Side-chain swaps in a minibinder against a cupin

The target was a cupin type-2 domain-containing protein.

Target sequence: MIGNEKYNINTDIKFEALQLIDVQQLSNQCQEKWFNQTLCQVNDSVVRLGIIQGEFHWHKHDKEDELFYVISGKLFVEVEGREIELTPNQGFMVPREVLHRTRAPERTVMLMMSGCTVTPVGD

Starting binder: SNADRARRRETIRQLADTRRLARRALRRKGGKDESLRWLIEQINQILEAAPGMTADELERAKIELNIGF

Every structure and binding outcome here was computed, with no affinity measurement behind it.

1. The first variant was L21->F + D33->N. In the binder's first helix, L21 lay against target K60 and L99, while loop residue D33 hydrogen-bonded to target W58. Computed binding went down sharply, and no reliable pose emerged. The ring may have been too bulky, or the amide a poorer partner for W58.

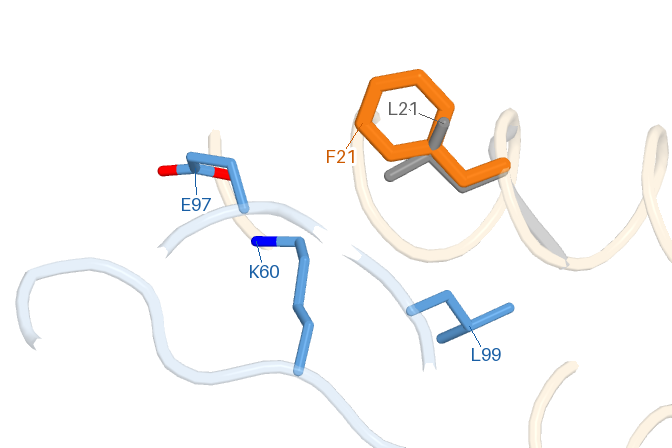
L21->F near target K60, E97 and L99, with the old side chain gray, the new one orange and target residues blue. Only one of the repeated predictions is pictured each time, with dashes for its possible hydrogen bonds; the discussion ignores those that don't recur across predictions.

2. Next came T18->V + K62->T. Binder T18, in helix 1, touched and hydrogen-bonded to target K60, and K62, in helix 3, formed a salt bridge with target D62. The pair was expected to reduce affinity greatly. The binder could not be placed with confidence, perhaps because valine lacks threonine's hydroxyl, though the lost charge could also have mattered.

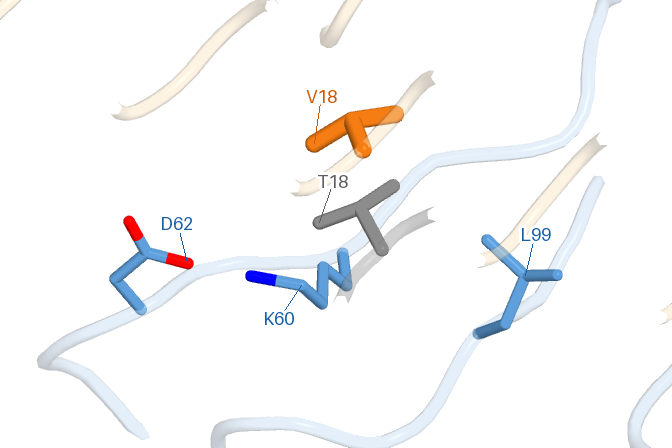
T18->V beside target K60, D62 and L99.

3. T18->Y + S35->F replaced the same threonine and a helix 2 serine that hydrogen-bonded to the backbone of target W58. Computed binding fell steeply, leaving the pose uncertain. Aromatic rings probably fitted poorly where small hydroxyl side chains had reached their partners.

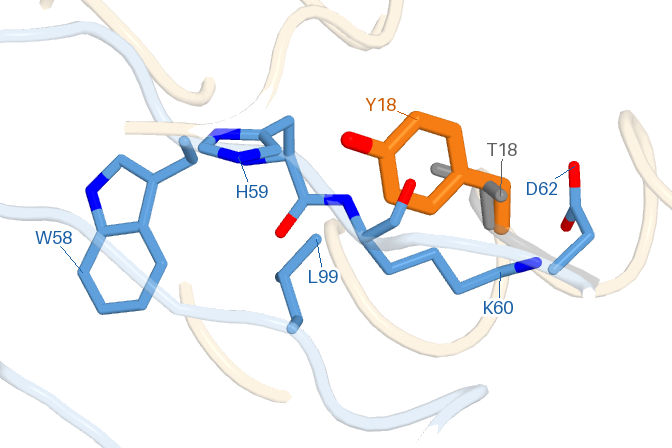
T18->Y with target W58, H59, K60, D62 and L99.

4. S35->G + L39->R changed two helix 2 neighbors of target W58, the serine bonded to its backbone and a leucine resting against it. A large drop in affinity was expected, and no dependable pose was found. Glycine can loosen a helix and arginine put charge into a nonpolar contact, so either could have been responsible.

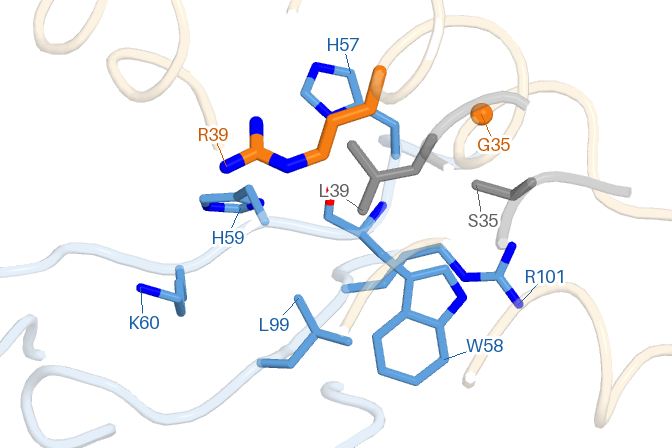
S35->G + L39->R around target H57, W58, L99 and R101.

5. In W38->Y + G68->I, the helix 2 tryptophan had leaned on target H57, and the tail glycine had grazed target F56, H59 and H61. Computed binding went far down, with no trustworthy placement. Tyrosine offered less surface, and a branched side chain may have crowded or stiffened the tail.

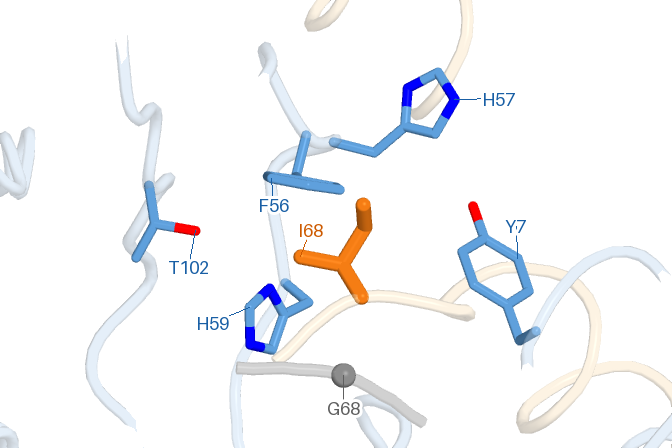
G68->I among target Y7, F56, H57, H59 and T102.

6. R28->Y + K62->L altered a helix 1 arginine that brushed target E80 and G81, along with the lysine paired with target D62. Computed binding stayed about level, and the starting design remained the running best. Y28 settled against E80, while L62 only skimmed D62. The salt bridge seemed dispensable, unless the new packing offset its loss.

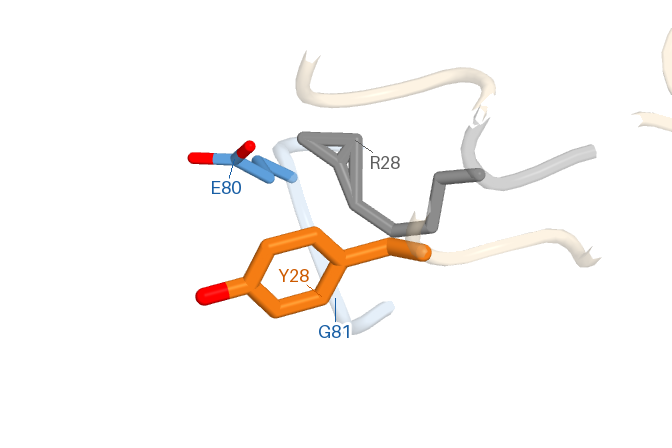
R28->Y next to target E80 and G81.

7. Then came L65->N + F69->L. The backbone of binder L65, in helix 3, hydrogen-bonded to target H57. The terminal F69 filled a pocket lined by target W34, N36, G50, I52, F68, M110 and M112, with backbone bonds to H59 and H100. These swaps were expected to reduce affinity severely, and the pose was unresolved. Leucine may have underfilled the pocket, or asparagine may have unsettled the helix end.

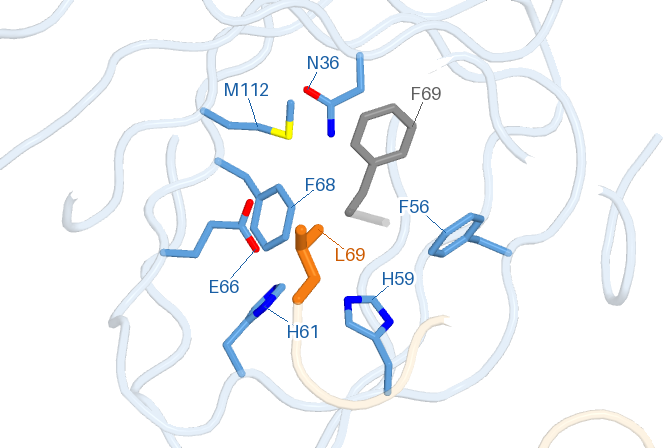
F69->L with target N36, F56, H59, F68 and M112.

8. K29->V + N66->G removed a helix 1 salt bridge to target E78 and a helix 3 hydrogen bond to the backbone of target K60. Computed binding went down, and no firm pose was obtained. Neither new side chain could make the old polar contact, which plausibly explained the decline.

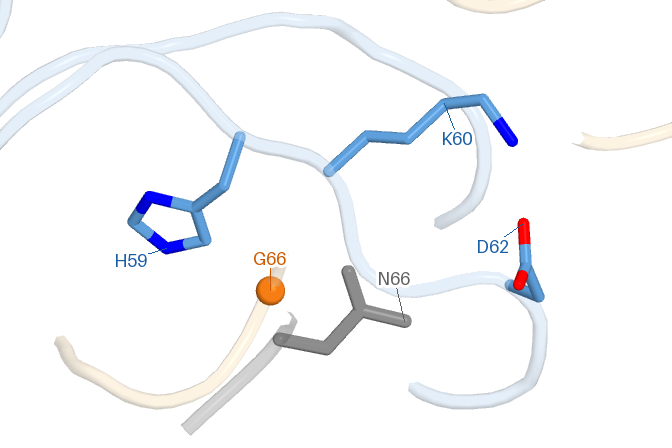
N66->G near target H59, K60 and D62.

9. D33->L + L65->S revisited the aspartate bonded to target W58 and the leucine whose backbone met target H57. The expected loss of affinity was large, with no convincing pose. Leucine could not accept the aspartate's hydrogen bond. Serine kept the backbone groups, so any harm at 65 probably came through the binder's own shape.

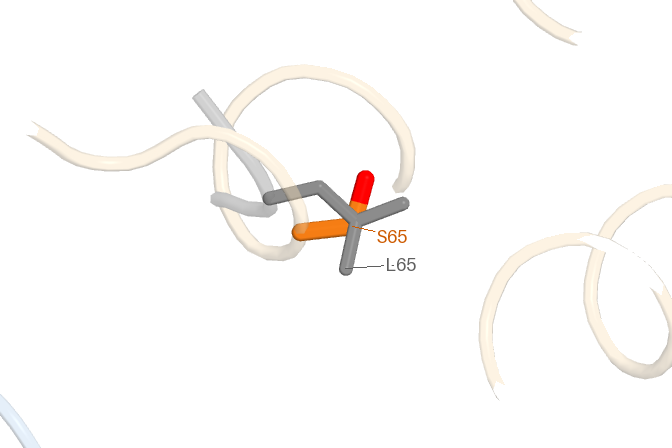
L65->S, with no target residue close enough to be drawn.

10. A25->Y + N66->Q enlarged a helix 1 alanine that just reached target L99 and lengthened the asparagine bonded to the target K60 backbone. Computed binding went up, and this became the running best. Y25 spread over target W58, E80 and L99, while Q66 kept the K60 bond and added one to target D62. Both seemed to use space the shorter residues had left empty, though their shares could not be separated.

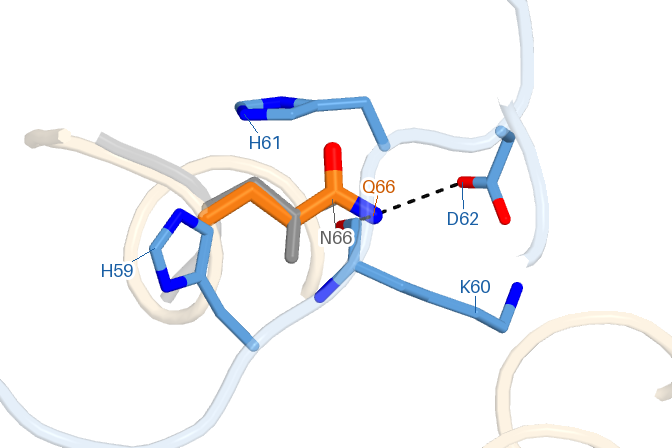
N66->Q beside target H59, K60, H61 and D62.

11. On that design, L65->I + Q66->N changed a leucine now only glancing target H57 and H59, and the glutamine bonded to target K60 and D62. The variant was expected to reduce affinity and was set aside. I65 grazed target W58 and binder S35 gained a bond to H57, but N66 merely rested on H59. Glutamine's reach probably helped, although isoleucine, less suited to helices, may also have cost something.

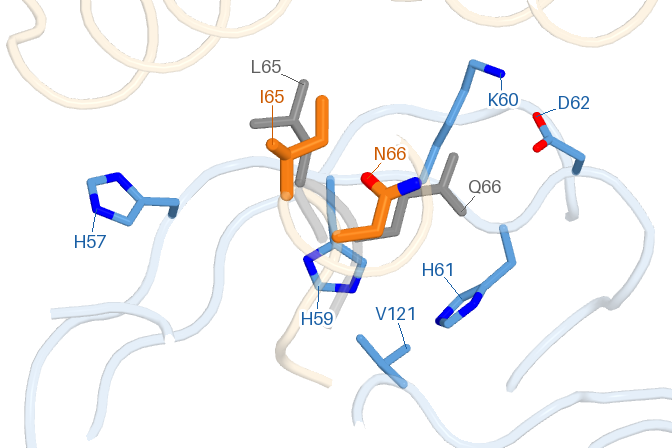
L65->I + Q66->N with target H57, H59, K60, H61 and D62.

12. I67->L + F69->Y concerned the tail, where I67 lightly touched target H57 and F69 occupied the pocket. Computed binding rose, making this the running best. L67 brushed target I9, T11, F56 and T117. Y69 nestled among target Y7, W34, F35, N36, I52, F56 and M110, hydrogen-bonding to the backbones of Y7, F35 and N36, while its own backbone bonded to T102. Binder Q66 also met target H61, and the G68 backbone bonded to N36, suggesting a better-seated tail overall.

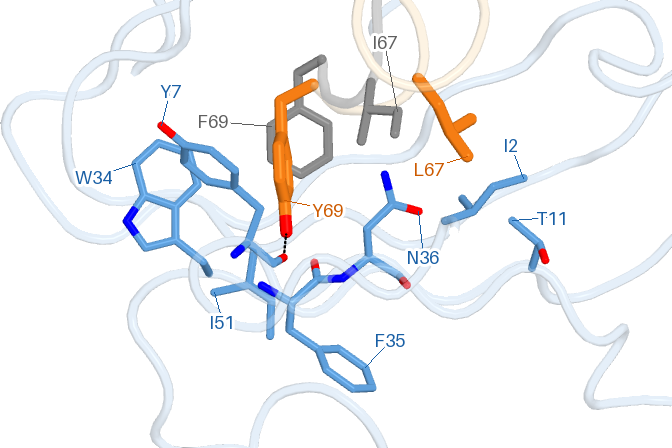
I67->L + F69->Y among target Y7, T11, W34, F35 and N36.

13. A22->W + I63->Y put large rings at two marginal contacts, A22 in helix 1 near target L99 and I63 in helix 3 near target T117. Computed binding dropped heavily, and the binder had no clear placement. A light contact evidently did not guarantee spare room, and either ring may have disturbed the interface or the binder's fold.

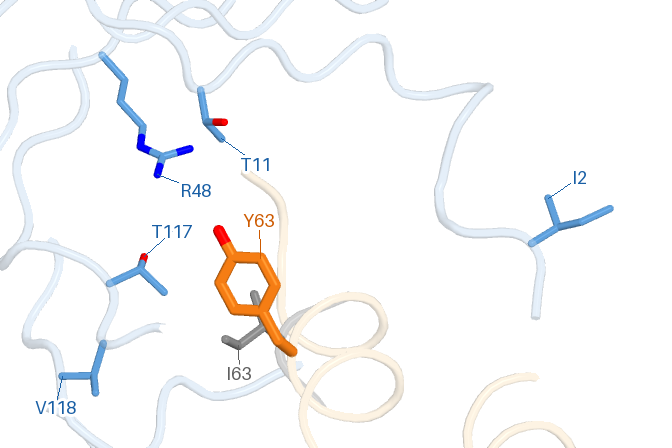
I63->Y near target I2, T11, R48, T117 and V118.

14. L36->Q + L67->M replaced a helix 2 leucine lying on target W58 and the tail leucine near target I9 and T117. This was expected to reduce affinity greatly. The binder shifted, with Q36 against target H57 and bonded to the W58 backbone, and M67 against target T11 and R48. Binder D33 gained a salt bridge to target R101, but binder Q14 lost target D62 and T18 lost its bond to K60. Removing nonpolar cover from W58 may have let helix 1 slip.

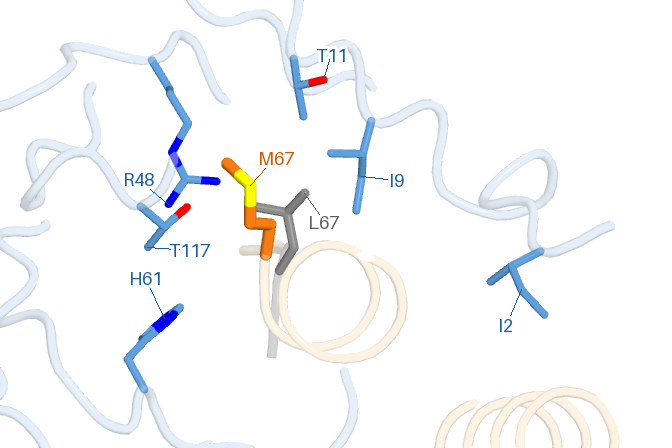
L67->M with target I9, T11, R48, H61 and T117.

15. D33->W + I63->N changed the aspartate that bonded to target W58, near the like-charged E78, and the isoleucine skimming target T117. Computed binding went down a long way, without a credible pose. Any relief of repulsion was apparently outweighed by the lost bond, the added bulk or a weakened helix 3.

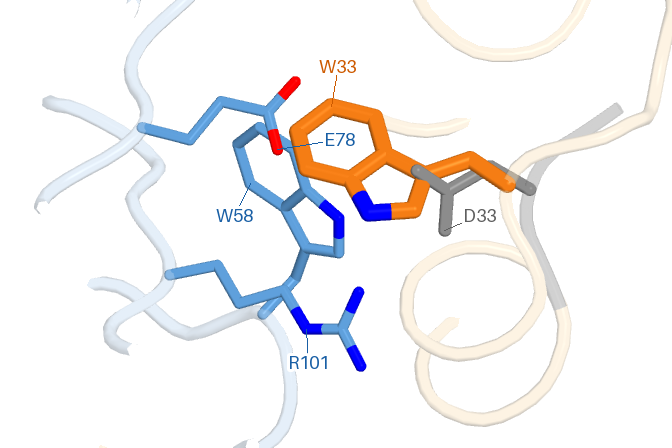
D33->W beside target W58, E78 and R101.

16. E64->D + Y69->E altered a helix 3 glutamate at the fringe of target M1 and I2, and the tyrosine in the pocket. Affinity was expected to fall sharply. Neither new residue kept a stable target contact, and the binder moved. Helix 1 found new contacts, but binder D33 and S35 lost their bonds to target W58. Burying a carboxylate in a largely nonpolar pocket was the likeliest difficulty.

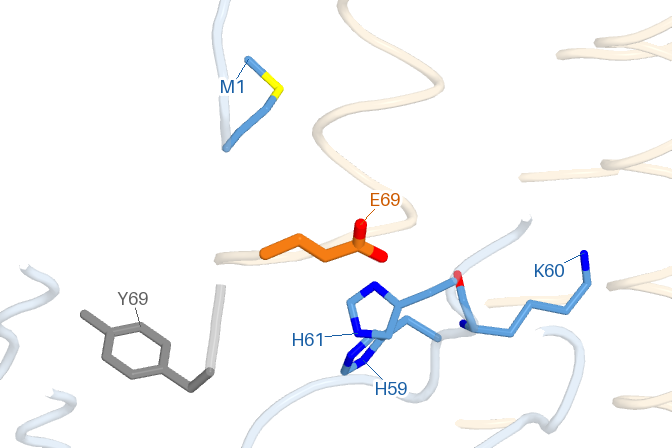
Y69->E with target M1, H59, K60 and H61.

17. Q14->E + Y69->F changed a helix 1 glutamine resting on target D62 and the tyrosine bonded to the pocket's backbone. The pair was expected to enhance affinity and became the running best. E14 formed a salt bridge with target K63, despite staying close to the like-charged D62. F69 kept the tyrosine's packing and the backbone bond to target T102. The hydroxyl therefore appeared unnecessary, and the new charge pair may have supplied the gain.

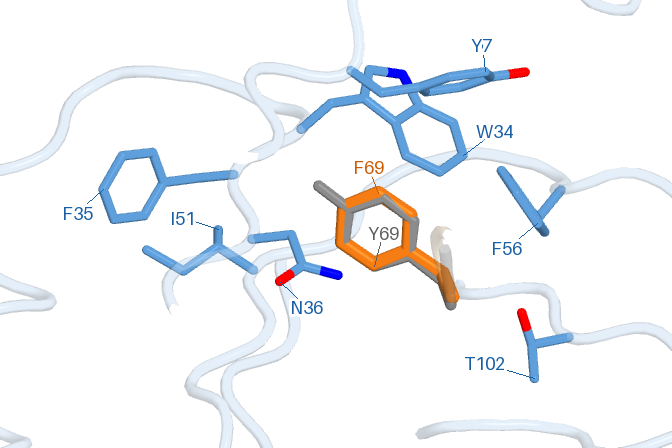
Y69->F among target Y7, W34, F35, N36, F56 and T102.

That last variant was the best overall, with computed binding far above the start and a confidently modelled interface. It carried Q14->E + A25->Y + N66->Q + I67->L, with phenylalanine restored at 69.

Final binder: SNADRARRRETIRELADTRRLARRYLRRKGGKDESLRWLIEQINQILEAAPGMTADELERAKIELQLGF

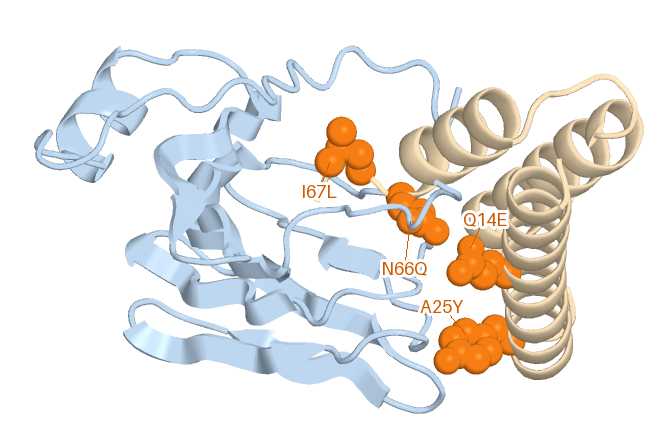
The final complex, with the target pale blue, the binder pale orange and side chains differing from the start as orange spheres.

The predictions favored an aromatic ring at binder 69, in the target pocket around W34, I52 and M110, preceded by leucine at 67 and glycine at 68. They favored covering target W58 with binder Y25, L36 and L39, supported by hydrogen bonds from D33 and S35, with W38 against target H57. Along target K60 to K63, the preferred partners were a small hydroxyl at binder 18, leucine at 21, glutamine at 66 and glutamate at 14, while binder K29 paired with target E78.

Binder 28 and 62 tolerated change together. The predictions argued against leucine or charge in the pocket, polar replacements for the leucines on W58, loss of D33, and bulk at binder 18, 22, 35, 63 or 68. Because every swap came paired with another, those warnings applied more firmly to the combinations than to any single position.